Editing a minibinder against a tRNA-specific adenosine deaminase

The target was a tRNA-specific adenosine deaminase from Pirellulaceae.

Target sequence: MNQRVTSGTLNRWMQSAIDECQRGITGGQSPFAAAIYDRDGNQLSLAHNIVRQTSKPSHHAEVMAIDMACSKLKRKTLPDDAWLVSTGEPCPMCAATAANAGIRNIAFGASRHVIVSAGFQTLGLGCEAFFQACNVSAKIVGDIEADQCGRLLMDNAKE

Starting binder sequence: MDRELRRLLRQFRSASPAERERIARKIARAARRFRRRRRRNGGGDDHDRRFIRRVIRAIQRASSRDRRRKAR

Structure prediction before any mutation:
Amino acid sequence: MNQRVTSGTLNRWMQSAIDECQRGITGGQSPFAAAIYDRDGNQLSLAHNIVRQTSKPSHHAEVMAIDMACSKLKRKTLPDDAWLVSTGEPCPMCAATAANAGIRNIAFGASRHVIVSAGFQTLGLGCEAFFQACNVSAKIVGDIEADQCGRLLMDNAKE
Amino acid sequence: MDRELRRLLRQFRSASPAERERIARKIARAARRFRRRRRRNGGGDDHDRRFIRRVIRAIQRASSRDRRRKAR
């Protein structure tokens, strides 16, 4: 277990993603946001879902945050101590993007079942199960600010 | 609280991981019907917010227990 990143730190990082999620909601986007942090707490990227804005199904918050961080560093992979922090449990597309970018630390708020219960479609495979199926060792921490993250989804439920 | 939604939450808590996706979809439909009825009757108050919070917590707790068991 990486002991340098505490639950208190993850809570603060998630609050930043929650605020970005609200900005996306205000802009008419689906209620999902994500950020990339290095071990020292530097935010490499912060993004919300822009699928509606771009008409591109891959433009989930996680994919956008990962691509932005890699673009900023001019690298296709991130340092091995980087964290993906997402308001919702990453779907298989986002988990695969994270794995390909070298990410091995993931924090998320609301579980995929809360996402489904809010009426949003998922691919039916959990983030931890995805990494296990790929034989990739990763630290996956859920329930970070889960009440707030769940409210973002349920208050903005897909009709 | 809607009796159907309460029943579905009980089923969700006892369900295997394989069945939870299907039950969550039923919860989504039931929650949508509940919200529609509340809107027609002037809902959207603190009662609705407390209800939604209870749904979120029930689902998160079940998911958290599954992760803890696998982590052992």
């Amino acid at each position: 277990m990486n002991q340098r990143v505490t639950s208190g730190t993850l809570n603060r990082w998630m609050q930043s993603a929650i605020d970005e999620c609200q900005r996306g909601i205000t802009g008419g986007q689906s209620p999902f946001a994500a950020a990339i942090y290095d071990r020292d707490g530097n935010q490499l990227s912060l993004a919300h879902n822009i699928v509606r804005q771009t008409s591109k199904p891959s433009h989930h918050a996680e994919v956008m945050a990962i691509d932005m961080a890699c673009s900023k560093l001019k690298r296709k992979t991130l340092p091995d101590d980087a964290w993906l922090v997402s308001t919702g449990e990453p779907c298989p597309m986002c988990a695969a993007t994270a794995a390909n970018a070298g990410i091995r630390n993931i924090a998320f708020g609301a579980s995929r079942h809360v996402i489904v219960s809010a009426g949003f479609q998922t691919l039916g495979l959990g983030c931890e199960a995805f990494f296990q199926a790929c034989n990739v060792s990763a630290k996956i921490v859920g329930d970070i600010e889960a009440d707030q993250c769940g409210r973002l989804l349920m208050d903005n439920a897909k009709e | 609280m809607d009796r159907e939604l309460r029943r579905l939450l009980r089923q969700f808590r006892s369900a295997s991981p394989a069945e939870r996706e299907r039950i969550a979809r039923k919860i989504a439909r039931a929650a949508r019907r509940f919200r529609r009825r509340r809107r027609r009757n002037g809902g959207g108050d603190d009662h609705d917010r407390r209800f939604i919070r209870r749904v979120i917590r029930a689902i998160q707790r079940a998911s958290s227990r599954d992760r803890r068991r696998k982590a052992r």

Every structure and binding outcome here is a prediction from modeling, and none was measured.

As for the first mutant, R3A, the binder was predicted to bind about as well as before. Neither arginine nor alanine at this position in binder helix 1 made steady contact with the target, so the edit probably had little to disturb. The starting design remained the incumbent, meaning the best design so far and the basis of the next mutant.

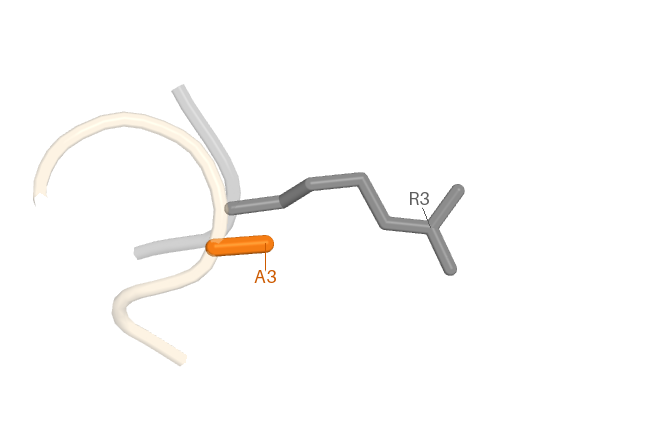
R3A, with no target residue near enough to draw; close-ups show the old side chain in gray, the new one in orange and target residues in blue. Here and below, any dashes link polar atoms that lie close in one sampled model; a bond that most other predictions lack is treated as absent in the text.

Owing to R53L, the complex was predicted to strengthen. In binder helix 3, R53 had sat close to target R151, placing two positive charges together. Leucine packed against target D147 instead. The gain plausibly came from relieving repulsion while keeping a side chain that could lie against the target helix. This mutant became the incumbent.

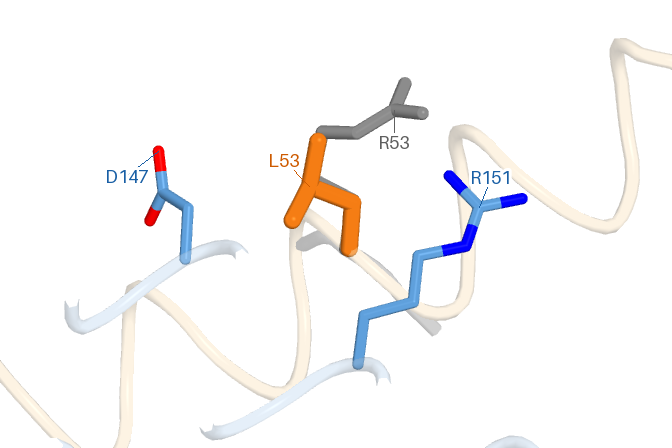
R53L beside target D147 and R151.

Basically, R35L+R57E pushed predicted binding far downward, and the model could no longer place the binder confidently. R35 in helix 2 had only grazed target M154 and A157, whereas R57 in helix 3 had packed against target D147 and formed a salt bridge with it. Turning that attraction into a meeting of two negative charges is the likelier cause, although neither edit was tested alone. Both were discarded.

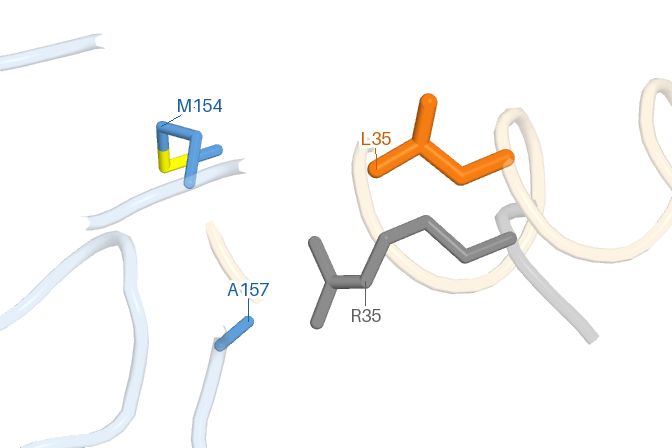
R35L near target M154 and A157.

The R36L+L53F mutant's predicted affinity for the target decreased. In helix 2, R36 had formed a salt bridge with target E159, which leucine only brushed. F53 kept the packing on target D147 and also reached R151. Either the lost charge pair or the bulk of the ring could have been responsible, and the incumbent kept R36 and L53.

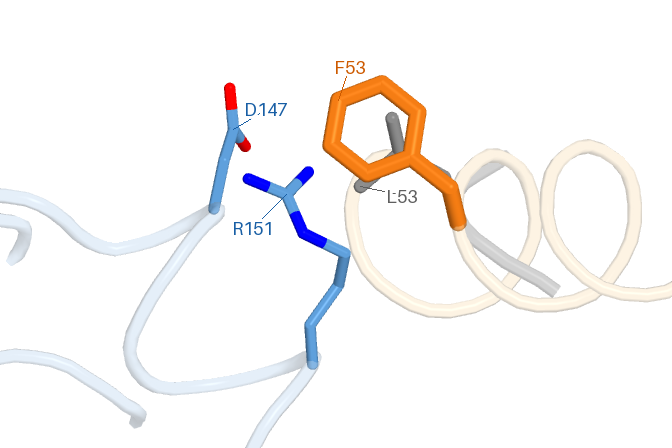
L53F beside target D147 and R151.

It seemed from the prediction that A24F, when placed in the incumbent, was highly unfavorable to binding. A24 in helix 2 had packed against target V116, and with phenylalanine no reliable arrangement of the complex emerged. Alanine lets two helices approach closely, so a large ring probably had no room here. The edit was dropped.

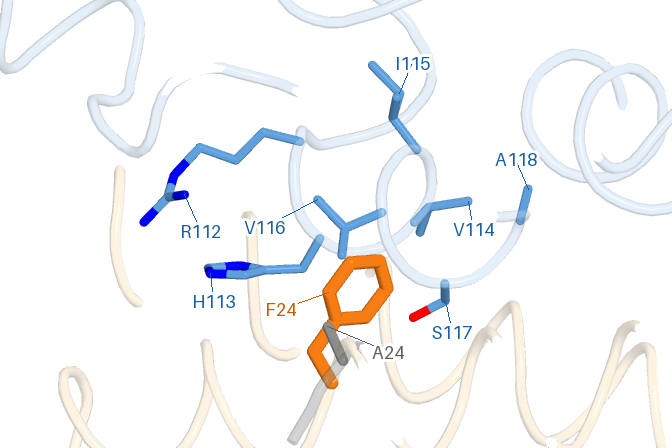
A24F laid onto the incumbent's pose, beside target residues R112 through A118.

Predicted binding after I27P+Q60E deteriorated sharply, leaving the binder's position uncertain. I27 in helix 2 had rested on target S117. Q60 in helix 3 had hydrogen-bonded to target D143 and the backbone of G109 and S111, and packed against A110, S111, D143 and A146. Proline tends to break a helix, while glutamate lacks glutamine's hydrogen-bond donor and would bring negative charge toward D143. Either could explain the loss, and neither was kept.

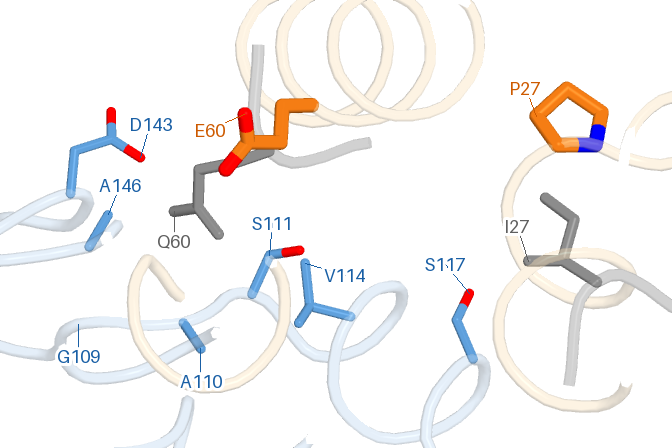
I27P+Q60E laid onto the incumbent's pose, with target G109, A110, S111, V114, S117, D143 and A146.

As for F12H, the binder ended up with far worse predicted binding and no dependable placement. F12 in helix 1 had packed against target H113. Histidine is also aromatic, but it is smaller and more polar, so the larger nonpolar ring may have been needed to cover H113 or to support the binder's own fold. F12 stayed.

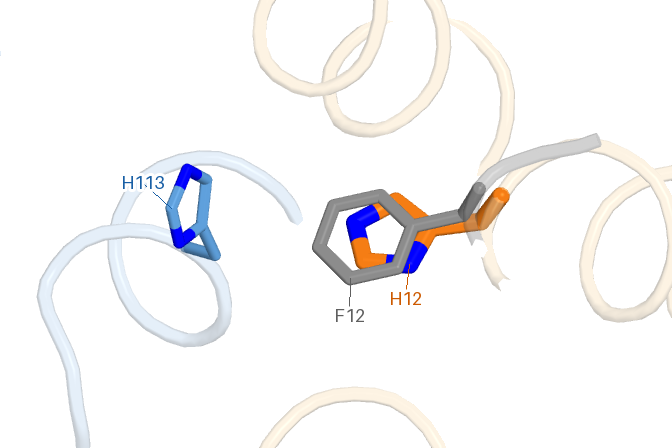
F12H beside target H113.

Owing to F12L+R32V, the modeled complex weakened greatly, and its geometry became uncertain. The incumbent had F12 against target H113 and, in helix 2, R32 against target E159. Leucine kept the hydrophobic character but gave up the ring, while valine removed both reach and charge. The result fitted a preference for phenylalanine at position 12, but R32V could also have been responsible. Neither edit was retained.

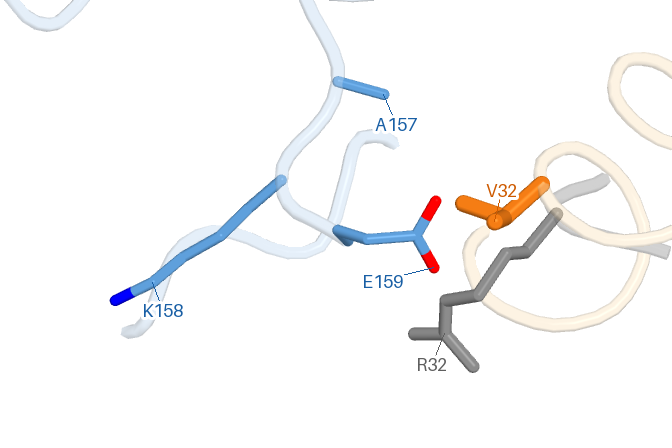
R32V laid onto the incumbent's pose, near target A157, K158 and E159.

Basically, A28E drove predicted binding steeply downward, with no trustworthy model of the bound state. A28, one turn along helix 2 from A24, had packed against target S117. A longer, charged side chain probably could not fit this close contact or stay hydrated within it. The incumbent was unchanged.

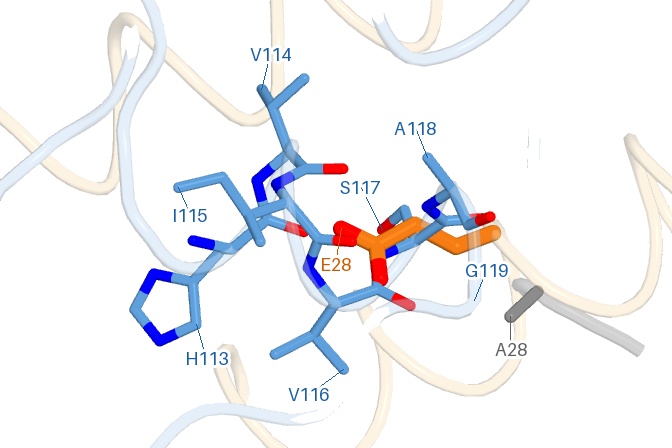
A28E laid onto the incumbent's pose, beside target residues H113 through G119.

The A28G+Q60T mutant's predicted affinity increased greatly. G28 only skimmed target S117, where alanine had packed. T60 still packed against target D143 but gave up glutamine's hydrogen bonds and its other packing. Elsewhere, binder E21 gained packing on target V116 and a hydrogen bond to T122, and binder A24 gained contact with target H113, while binder R39 lost its salt bridge with target E159.

The two smaller side chains may have let the binder settle more snugly against the target helix bearing H113 and V116. Neither edit was tested alone, so the credit belonged to the pair. Both joined L53 in the new incumbent.

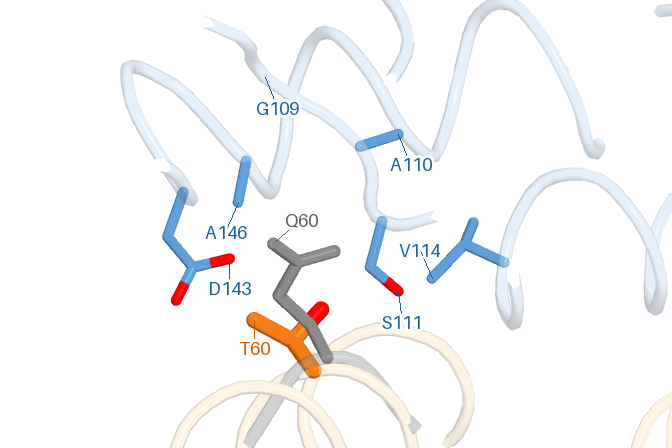
Q60T among target G109, A110, S111, V114, D143 and A146.

R36N+I59L, when placed in the incumbent, seemed unfavorable to predicted binding. Asparagine gave up R36's salt bridge with target E159 and made no steady contact. In helix 3, I59 had packed against target H113 and V114, but leucine kept only V114. Binder A24 also lost target V116, and binder R35 lost its salt bridge with target D155 and its hydrogen bond to the M154 backbone. Both mutants lacking R36 had now fared worse, which suggested that its charge helped, though each carried a second edit. The pair was rejected.

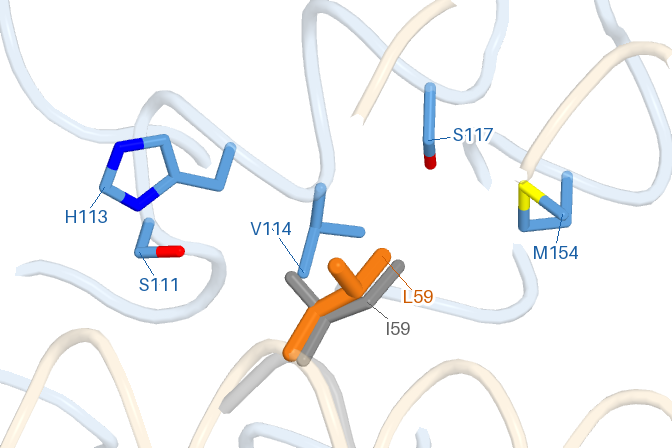
I59L among target S111, H113, V114, S117 and M154.

Predicted binding after R49K+R68E remained comparable. In helix 3, R49 had packed against target R151 with their like charges close together. Lysine kept the packing without that close approach, but it was still positive, which may have limited any relief. Position 68 made no steady target contact with either charge. The incumbent stood.

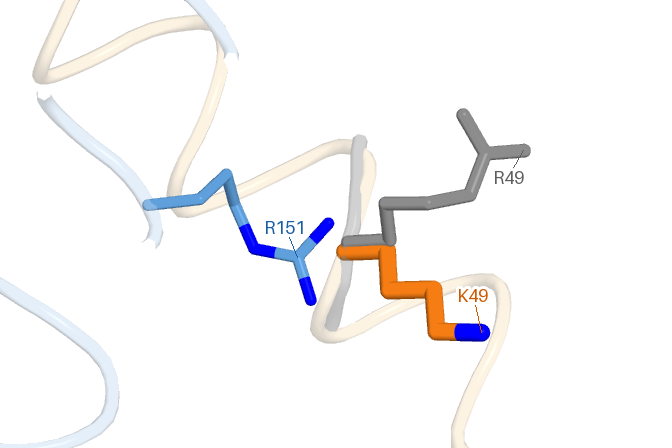
R49K beside target R151.

As for I56K, the binder was expected to bind far worse, and no convincing complex was found. I56 in helix 3 had packed against target G150, R151 and M154. Glycine leaves an open spot on a helix surface, which a branched hydrophobic side chain can cover along with the neighboring methionine. Lysine probably fitted this patch poorly and brought positive charge toward R151. I56 was retained.

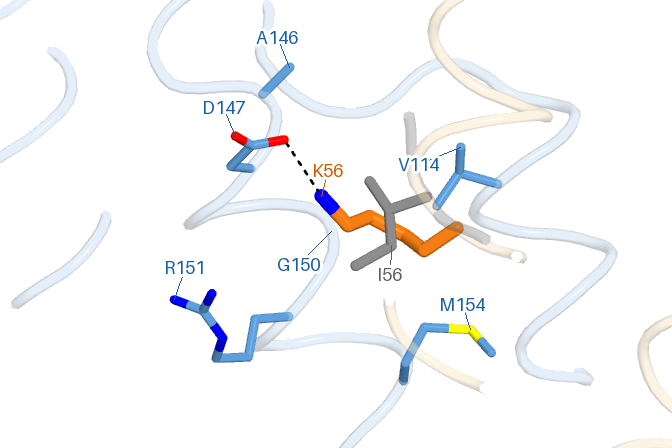
I56K among target V114, A146, D147, G150, R151 and M154.

With R49K+A71R, the predicted complex stayed about as strong as before. K49 again packed against target R151. Near the binder's C-terminus, A71 had scarcely reached target E128, whereas arginine formed a salt bridge with it. Binder E21 also gained a hydrogen bond to the backbone of target G124. These additions brought no clear benefit, perhaps because polar contacts at an exposed edge compete with water. Neither edit was carried forward.

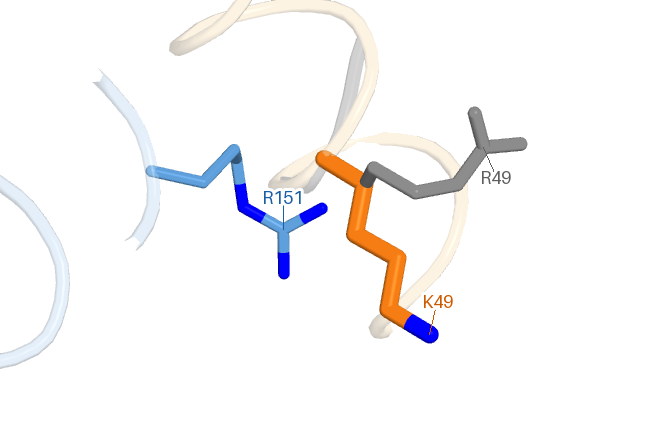
R49K next to target R151.

Basically, R25K moved predicted binding nowhere. Both arginine and lysine at this helix 2 position packed against target V116. Each has a long aliphatic stem, which probably mattered more against valine than the form of the charged tip. The incumbent kept R25.

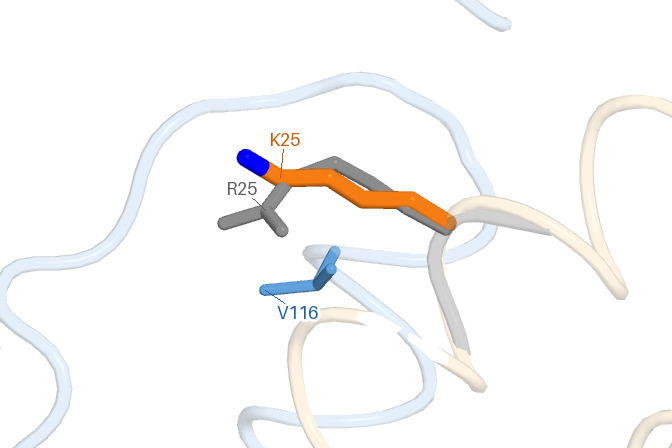
R25K beside target V116.

The A71R mutant's predicted affinity was maintained. This time arginine, like the alanine before it, made only glancing contact with target E128. The salt bridge seen in R49K+A71R was therefore not a consistent feature, as might be expected near a mobile chain end. The edit was not adopted.

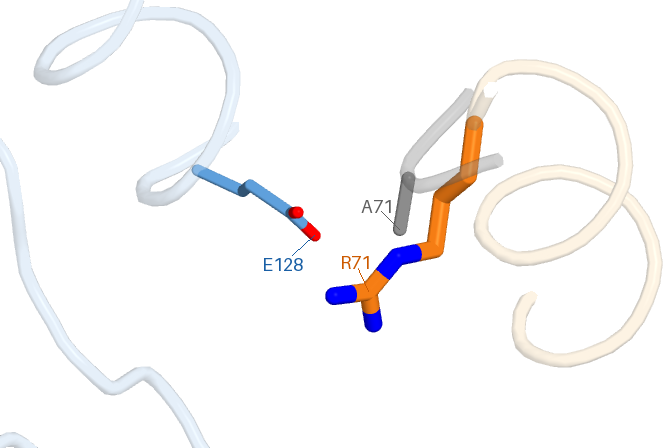
A71R near target E128.

It seemed that E21D was inconsequential for predicted binding. In helix 2, E21 had packed against target V116 and hydrogen-bonded to T122. The shorter aspartate kept V116 but exchanged the hydrogen bond for a salt bridge with target R112. Binder R32 gained packing and a salt bridge with target E159, while binder A24 lost target H113. The gains and losses apparently balanced, and E21 stayed.

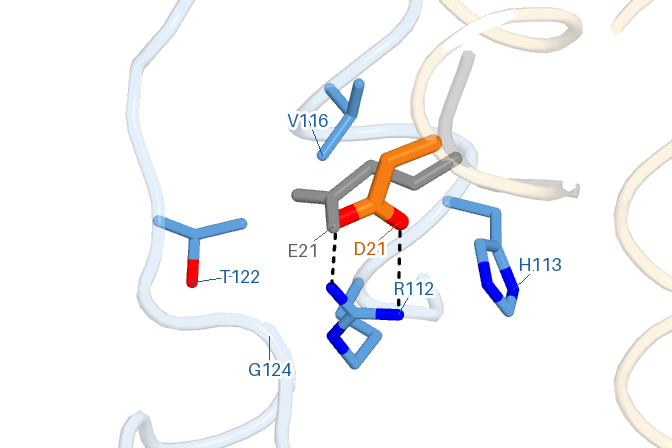
E21D among target R112, H113, V116, T122 and G124.

Predicted binding after E21D+I52V remained comparable. D21 again paired with target R112 and packed against V116, and binder A24 again lost target H113. In helix 3, valine packed against target M154 as I52 had, suggesting that this contact could spare one carbon. The incumbent was left unchanged.

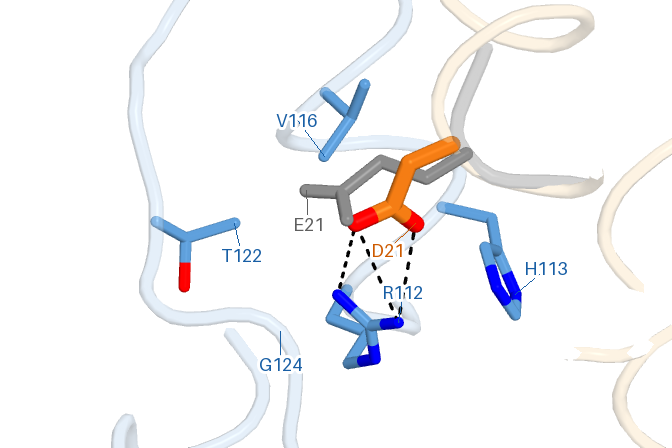
E21D with target R112, H113, V116, T122 and G124 around it.

The best design overall was thus the incumbent carrying A28G+R53L+Q60T. It had a confidently modeled interface and was predicted to bind far better than the start.

Final binder sequence: MDRELRRLLRQFRSASPAERERIARKIGRAARRFRRRRRRNGGGDDHDRRFILRVIRAITRASSRDRRRKAR

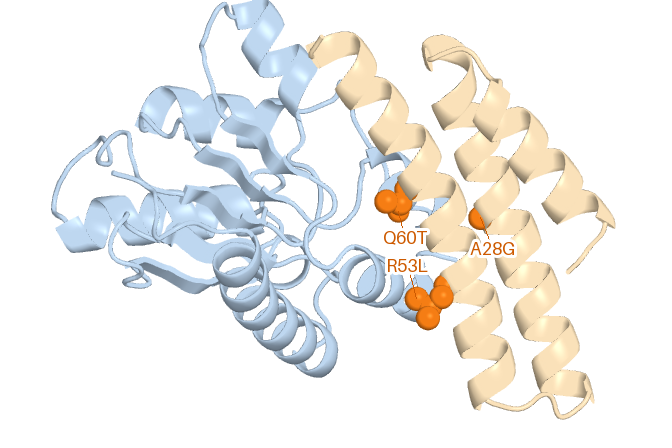
The whole final complex, with the target in pale blue, the binder in pale orange and the side chains that differ from the start as orange spheres.

The predictions favored a binder that fitted closely against two target helices. At the helix bearing H113, V114, V116 and S117, they favored phenylalanine at binder position 12, a small residue at 24, and glycine at 28 together with threonine at 60. Binder I59 also packed there, although its replacement was tested only in a pair. At the helix running from target D147 to M154, they favored branched hydrophobic side chains: isoleucine at binder position 56, leucine at 53, and isoleucine or valine at 52.

Around this packing, the favored design met the target's acids with arginines, pairing binder R57 with D147, R67 with D143, R35 with D155 and R36 with E159, though their separate contributions were not established. Binder position 21 accepted either acid, 25 and 49 accepted lysine, and the edits at 3, 68 and 71 made little difference. The predictions argued against bulk at 24, glutamate at 28, histidine at 12, and positive charge at 53 or 56 beside target R151. On the weaker evidence of paired edits, they also discouraged proline within helix 2 and acids facing target D143 or D147.